# A helical minibinder against a ClpX-type zinc-binding domain

The target was a ClpX-type zinc-binding (ZB) domain-containing protein from a Planctomycetota bacterium, possibly represented by just one domain. Its site spanned the N-terminal segment, several strands and neighbouring loops and helices. All structures and binding effects were computed, not measured, and may be mistaken.

Target sequence: MAMPPYTIQCQACGAKASLKVASHWSDGETRELKTYSIVCDSCLDAALKMAKARHLHCQVLPGESIEPPGVWELGAGKSSGALVRRPDLENASQ

Starting binder, 94 residues: SDEIFRLFAELQELVRGEPRLSSFRPRIEFVRQGRATAEELRELADQLENVLEMPDIDSFDSIERRALYRRLKRRLRRALREAAAAAERAAAAQ

The predicted pose of the binder on its target:
Amino acid sequence: MAMPPYTIQCQACGAKASLKVASHWSDGETRELKTYSIVCDSCLDAALKMAKARHLHCQVLPGESIEPPGVWELGAGKSSGALVRRPDLENASQ
Amino acid sequence: SDEIFRLFAELQELVRGEPRLSSFRPRIEFVRQGRATAEELRELADQLENVLEMPDIDSFDSIERRALYRRLKRRLRRALREAAAAAERAAAAQ
Repeated sequence: MAMPPYTIQCQACGAKASLKVASHWSDGETRELKTYSIVCDSCLDAALKMAKARHLHCQVLPGESIEPPGVWELGAGKSSGALVRRPDLENASQ
Repeated sequence: SDEIFRLFAELQELVRGEPRLSSFRPRIEFVRQGRATAEELRELADQLENVLEMPDIDSFDSIERRALYRRLKRRLRRALREAAAAAERAAAAQ
């Protein structure tokens, strides 16, 4: 019997999520993506606005850095390091 | 294994109110039963990474809780990747 299925749902509307809105975070030795939200295409613009606001107010410990929000496509079986960045979507709505 | 289940339960407690994490419970139970393949374990680790990458730094009210969250996340990811490697070795020995 196969592992139970799981679909990542859009945090805003509940549809199947396709995008991750995140920032690269670093403490000087490691890098990670800091996820603000996981959303579908339709909810991206609102998610980006919220992510930019949250990025401005993030508490950053000494030695840490966090880049401005970017957008990555989610894919079945892909790790965070294998996700495709979509810079074309990062400024779609100002 | 019991370690993966225990770490998942600790993470659930720390981030109460995160429905995306609770949705992984059936998959974690499947792993606990020893039924997951190496590919399934790696996929689970990647899916969890996408959800667990610092869902909200501002939601932690102490440095200790943020540090605990990061430590538990890393330990869970490591445990899943080690389980995947073990499953792959077992399959290759067949």

Each step mutated the binder and was compared with the working design, the best so far. The starting binder had no reliably predicted binding position.

## 1. R20K+E49R+K73T

Binder Arg20, Glu49 and Lys73, in helices 2, 3 and 4 respectively, had no assignable partners. The variant ranked lower. Its placement remained uncertain, so contacts offered no explanation.

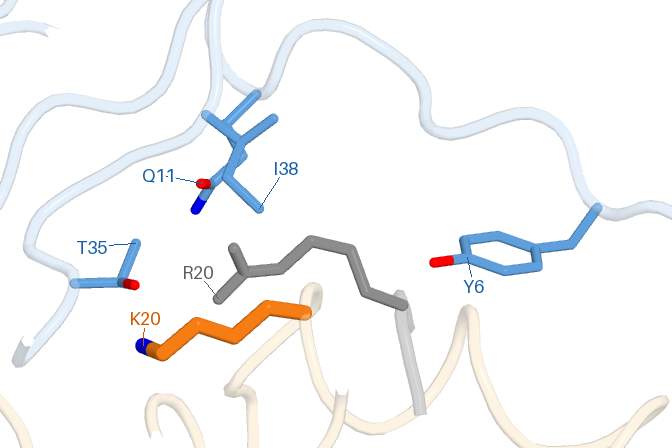
R20K near target Tyr6, Gln11, Thr35 and Ile38, with the old side chain gray, the new orange and target residues blue. Only one of the repeated predictions is pictured each time, with dashes for its possible hydrogen bonds; the text goes by what most predictions agree on, which may be fewer bonds.

## 2. N50R

Binder Asn50, in helix 3, likewise lacked known contacts. Arginine was expected to hurt binding, though no dependable pose emerged to show why.

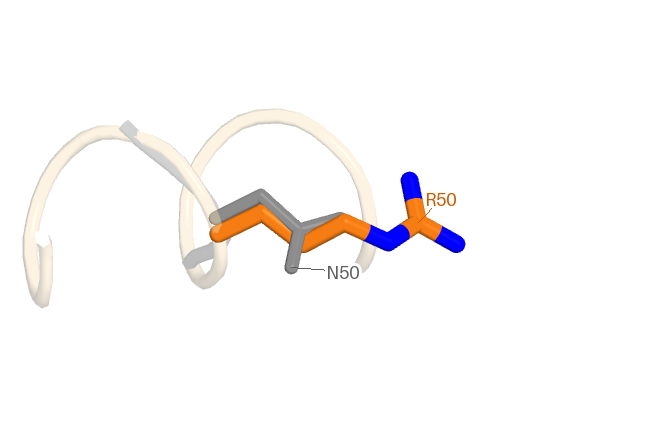
N50R, with the old binder laid onto the new pose and no target residue near enough to draw.

## 3. D46N

Binder Asp46, also in helix 3, had no established partner. Predicted affinity was higher with asparagine, and this became the working design. A defined pose appeared, with Asn46 against target Gly77, Lys78 and Ser79, hydrogen-bonded to the Gly77 backbone. An amide can donate a hydrogen bond where a carboxylate cannot, which probably suited this loop.

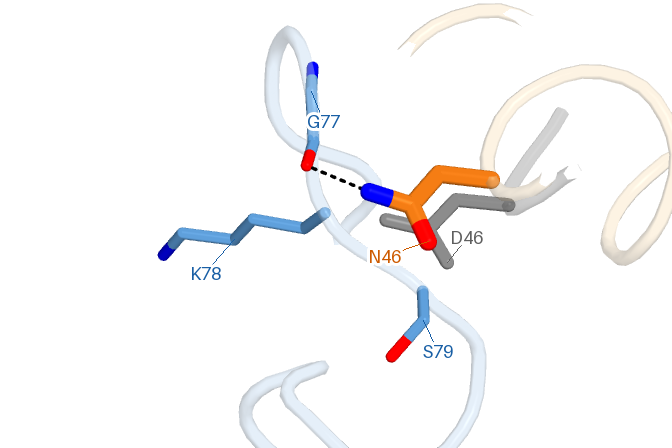
D46N beside target Gly77, Lys78 and Ser79.

## 4. R27W+F30M+R35Y

In helix 2, Arg27 lay against target Met3, Pro4 and Tyr6, bonding to the Pro4 backbone, while Phe30 covered target Met1 through Pro4. Loop residue Arg35 grazed target Met1. The ranking was essentially unchanged, and the variant was not kept. Trp27 met target Thr7, while Met30 and Tyr35 found no lasting partner. New backbone hydrogen bonds to target Gly77 and Pro5 may have offset the losses.

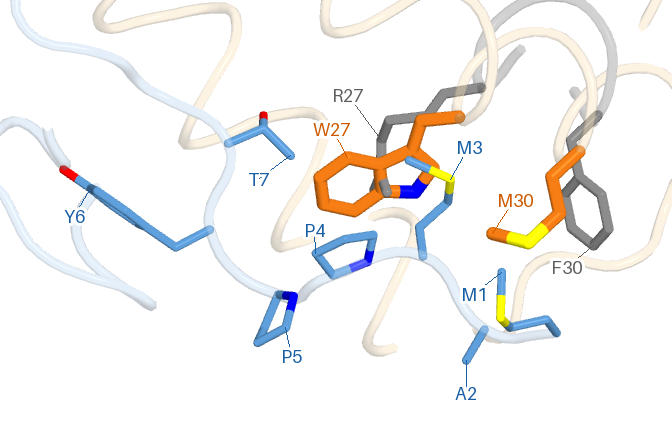
R27W+F30M along target Met1 through Thr7.

## 5. A36L+E40F+E43Q+L44Y

Loop residue Ala36 brushed target Met3. In helix 3, Glu40 held that methionine through packing and a backbone hydrogen bond, Glu43 skimmed target Gly77, and Leu44 had no regular partner. The set came out behind in the prediction, without a trustworthy pose. Phenylalanine's inability to replace the Glu40 bond may have contributed.

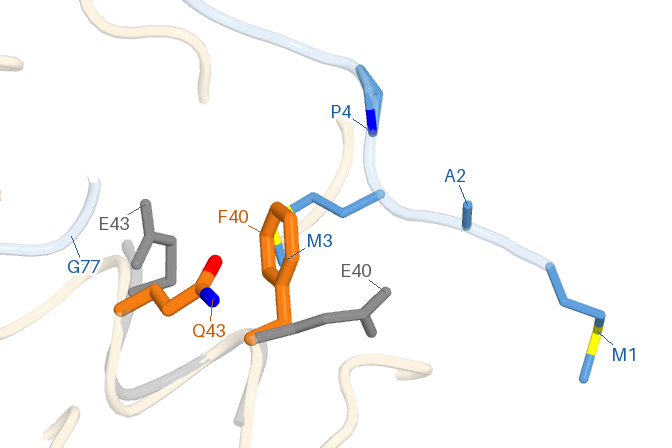
E40F+E43Q laid onto the earlier pose, near target Met1 through Pro4 and Gly77.

## 6. E43D+E53Y+R70M+R74Q

Glu53, in helix 3, formed a salt bridge with target Lys20, hydrogen-bonded to target Thr35 and Ser80, and rested on target Leu33. Glu43 skimmed target Gly77; in helix 4, Arg70 leaned on target Trp25 and Arg74 was unengaged. Predicted affinity fell. Tyr53 merely packed against target Thr35, and the lost polar bonds plausibly outweighed Met70's added contact with target Lys34.

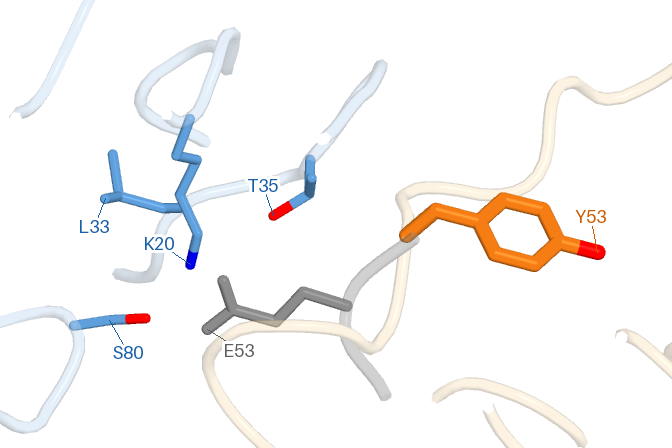
E53Y among target Lys20, Leu33, Thr35 and Ser80.

## 7. E53Q

This mutation altered only Glu53, the partner of target Lys20, Thr35 and Ser80. It ranked lower, and the pose became uncertain. Glutamine keeps glutamate's size but lacks its charge, suggesting that the salt bridge mattered.

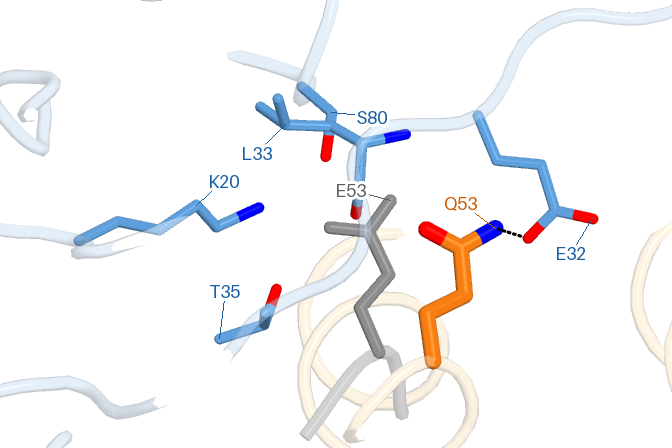
E53Q near target Lys20, Thr35 and Ser80.

## 8. R20P+P26E+N50D+M54Q

Binder Arg20 hydrogen-bonded to target Gln11, and Pro26 rested on target Pro4. Asn50 bonded to target Lys20 and the Lys78 backbone, while Met54 grazed target Thr35. The variant ranked far lower and could not be placed reliably. Proline may have distorted helix 2, and Asp50 lacked a side-chain donor, but neither effect was isolated.

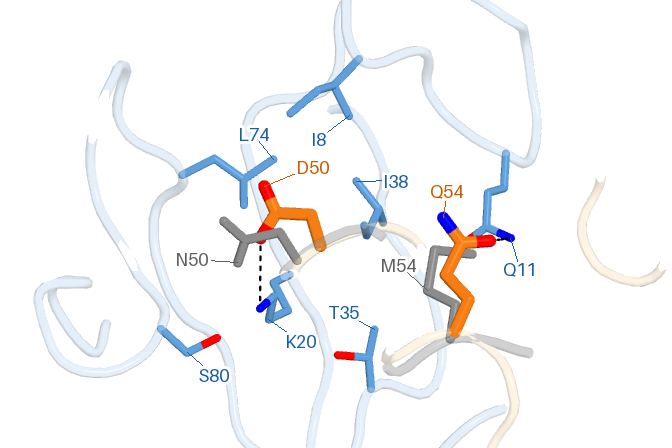
N50D+M54Q near target Gln11, Lys20, Thr35 and Ser80.

## 9. F24W+R27I+E53N

Phe24, in helix 2, lay on target Tyr6, Arg27 bonded to the target's Pro4 backbone, and Glu53 paired with target Lys20. These replacements were expected to hurt. Trp24 left the tyrosine, Ile27 packed without hydrogen bonding, and the short, neutral Asn53 scarcely reached the target's strand. Any of these losses could have contributed.

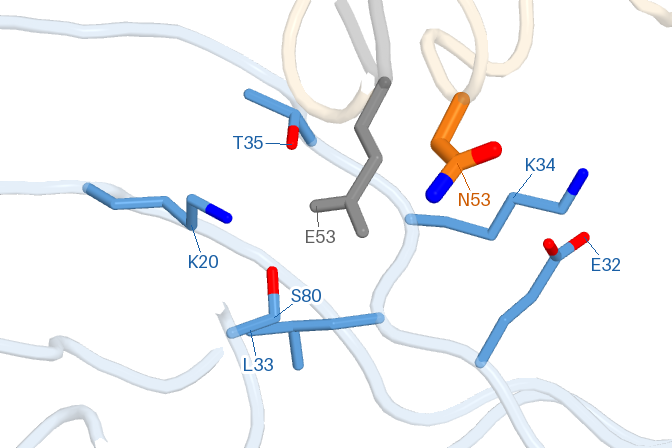
E53N near target Lys20, Leu33, Thr35 and Ser80.

## 10. S23A+R27N+L44F+R70I

Ser23 touched target Tyr6, Arg27 spanned target Met3, Pro4 and Tyr6, Leu44 was unengaged, and Arg70 leaned on target Trp25. The combination came out ahead in the prediction and was carried forward. Ala23 retained the tyrosine contact and Asn27 the Pro4 backbone bond, while Phe44 brushed target Met3 and Ile70 disengaged. The binder's Pro55 backbone gained a bond to target Lys34. These modest shifts did not clearly explain the gain.

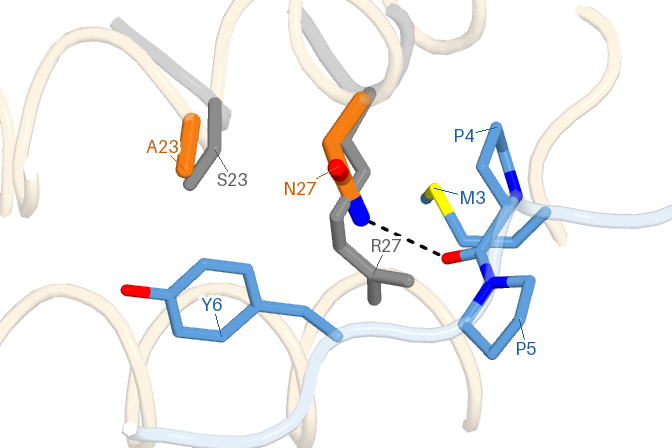
S23A+R27N alongside target Met3 through Tyr6.

## 11. E49L+I70E+K73R

Glu49 rested on target Ser80, Ile70 had no steady partner, and Lys73 paired with target Glu32. Predicted affinity dropped sharply. Glu70 gained a salt bridge to target Lys34, but Arg73, still paired with Glu32, approached that same positive lysine. Leu49 lost contact, and Glu53 lost its bond to target Thr35. Repulsion and loosened strand contacts may have outweighed the new pair.

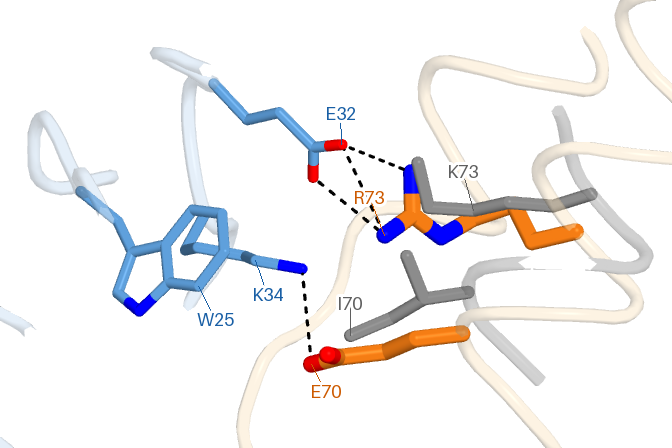
I70E+K73R near target Trp25, Glu32 and Lys34.

## 12. F30M+E49K+M54F+D56E

Phe30 covered the target's N-terminus and Glu49 touched its Ser80. Met54 packed on target Trp25 and Lys34, pairing backbone to backbone with target Leu33 and Thr35. Loop residue Asp56 bridged target Lys34 and Arg54. The variant fell far behind in the prediction, with no credible pose. Because F30M had been tolerated in step 4, albeit in another background, the other mutations were likelier causes.

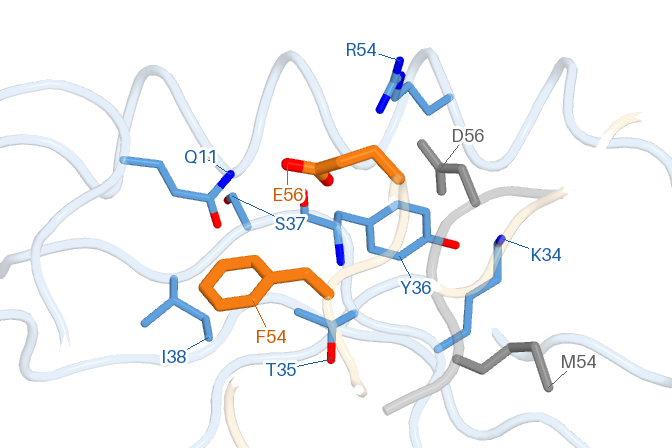
M54F+D56E laid onto the earlier pose, near target Lys34, Thr35, Ile38 and Arg54.

## 13. E53Q

In the current working design, Glu53 still joined target Lys20, Thr35 and Ser80. Glutamine again ranked lower. It only grazed Thr35, and neighbouring Met54 and Pro55 lost their backbone bonds to the target. The charge therefore seemed to steady this whole stretch of binder.

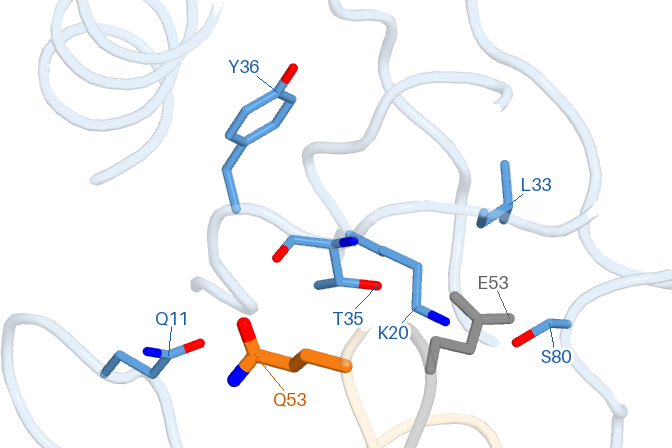
E53Q near target Lys20, Leu33, Thr35 and Ser80.

## 14. N27F+F30Y+R35I+R66N

Asn27 bonded to the target's Pro4 backbone, Phe30 and Arg35 met its N-terminus, and Arg66 in helix 4 paired with target Glu64. Predicted affinity was much lower, and the placement was unresolved. Removing both a hydrogen-bonding amide and a salt bridge may have been responsible.

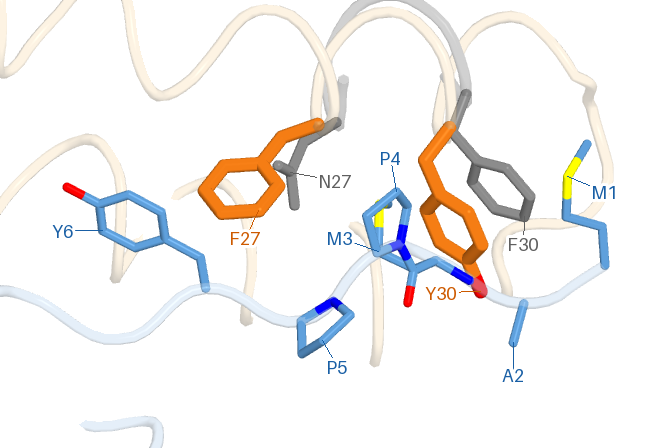
N27F+F30Y laid onto the earlier pose, along target Met1 through Tyr6.

## 15. R20S+N46D+N50H+I57V

Arg20 bonded to target Tyr6 and Gln11, Asn46 to target Gly77, and Asn50 to target Lys20 and Lys78. Loop residue Ile57 touched target Gln59 and Leu61. The set ranked lower. His50 kept both bonding partners and reached target Ile8, Ser79 and Leu83, but Ser20 disengaged and Val57 lost Leu61. Asp46 forfeited the Gly77 bond, a likely cost given step 3.

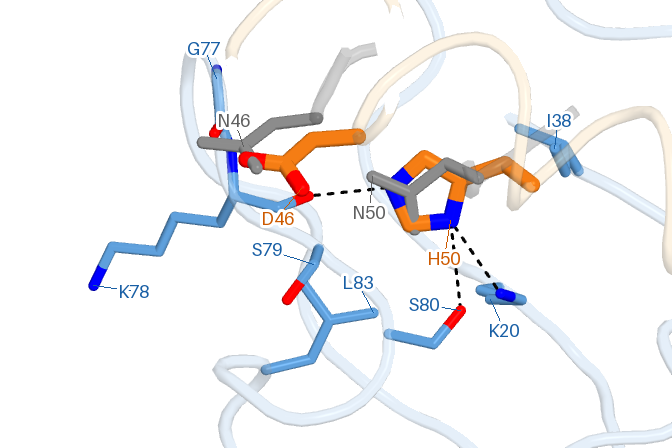
N46D+N50H near target Lys20, Gly77 through Ser80, and Leu83.

## 16. Q33T+R35N+N46Y

Gln33, in helix 2, had no consistent partner, Arg35 grazed target Met1, and Asn46 bonded to the target's Gly77 backbone. The prediction put this variant behind. Thr33 and Asn35 stayed unengaged, while Tyr46 covered more of the loop but bonded to target Gly75 instead. The compact amide's geometry perhaps mattered more than coverage.

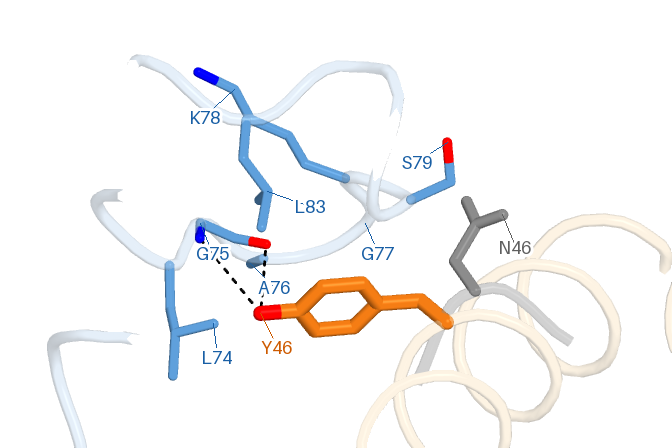
N46Y beside target Leu74 through Ser79.

## 17. F24M+F30Y+N50H

Phe24 lay on target Tyr6, Phe30 covered target Met1 through Pro4, and Asn50 bonded to target Lys20 and Lys78. Predicted affinity was much higher, making this the working design. Met24 stayed on Tyr6, and Tyr30 added a bond to the target's Met1 backbone. His50 kept its bonding partners while nestling against target Ile8, Leu74, Ser79, Ser80 and Leu83.

Both rings apparently combined packing with polar bonding, though no single mutation could be credited. Their earlier appearances, in steps 14 and 15, showed how companion mutations might mask a benefit.

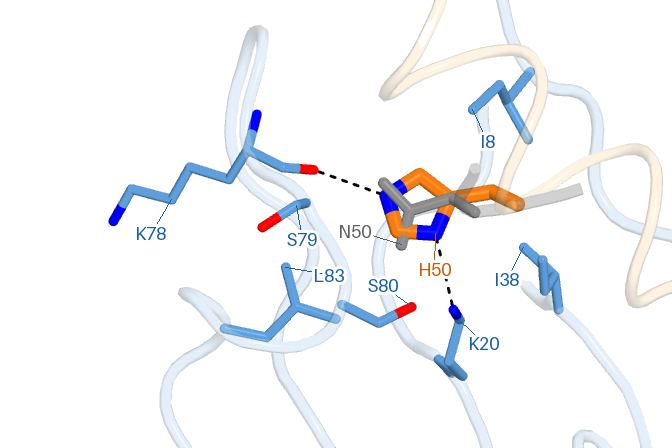
N50H among target Ile8, Lys20, Lys78, Ser79, Ser80 and Leu83.

## 18. A23P+M24F+Q47N

Ala23 brushed target Tyr6, Met24 packed against it, and Gln47 in helix 3 bonded to its backbone. The changes were expected to hurt. Pro23 and Phe24 both met the tyrosine, but Asn47 lost the bond, probably through shorter reach. Arg20 and Val51 also lost their hold on that target residue.

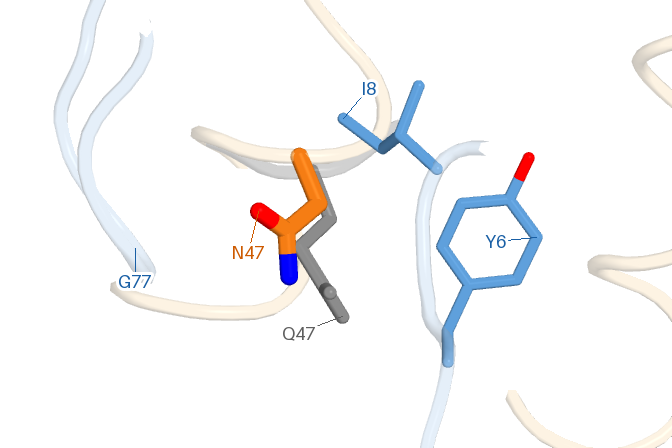
Q47N near target Tyr6, Ile8 and Gly77.

## What the target wants from a binder

The best design, from step 17, combined D46N, S23A+R27N+L44F+R70I and F24M+F30Y+N50H. It ranked far above the start, with a confidently modelled interface.

Final binder: SDEIFRLFAELQELVRGEPRLSAMRPNIEYVRQGRATAEELREFANQLEHVLEMPDIDSFDSIERRALYIRLKRRLRRALREAAAAAERAAAAQ

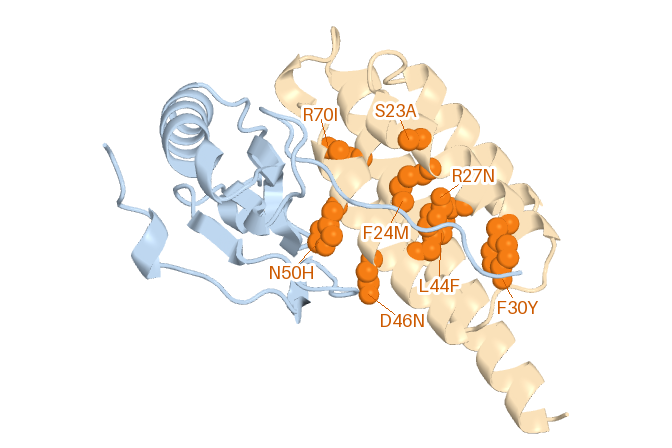
The final complex, with the target pale blue, the binder pale orange and side chains differing from the start as orange spheres.

The predictions most clearly favored a neutral amide at binder position 46, facing the target's Gly77 backbone, and glutamate at 53, facing target Lys20. Both preferences rested on single mutations.

Less directly, they favored a polar ring, His50, between target Lys20 and the hydrophobic Ile8, Leu74 and Leu83. The target's N-terminal segment suited packing by Met24, Tyr30 and Phe44, alongside backbone hydrogen bonds from Asn27, Tyr30, Glu40 and Gln47. Complementary charges completed the model: binder Asp56 and Asp58 met target Arg54 and Lys34, while binder Arg66, Lys73, Arg74 and Arg77 faced the acidic patches at target Glu64, Glu32 and Asp27.

The predictions argued against neutralizing Glu53 or restoring Asp46 and, more tentatively, against shortening Gln47, adding prolines to helix 2, or placing positive charge beside target Lys34.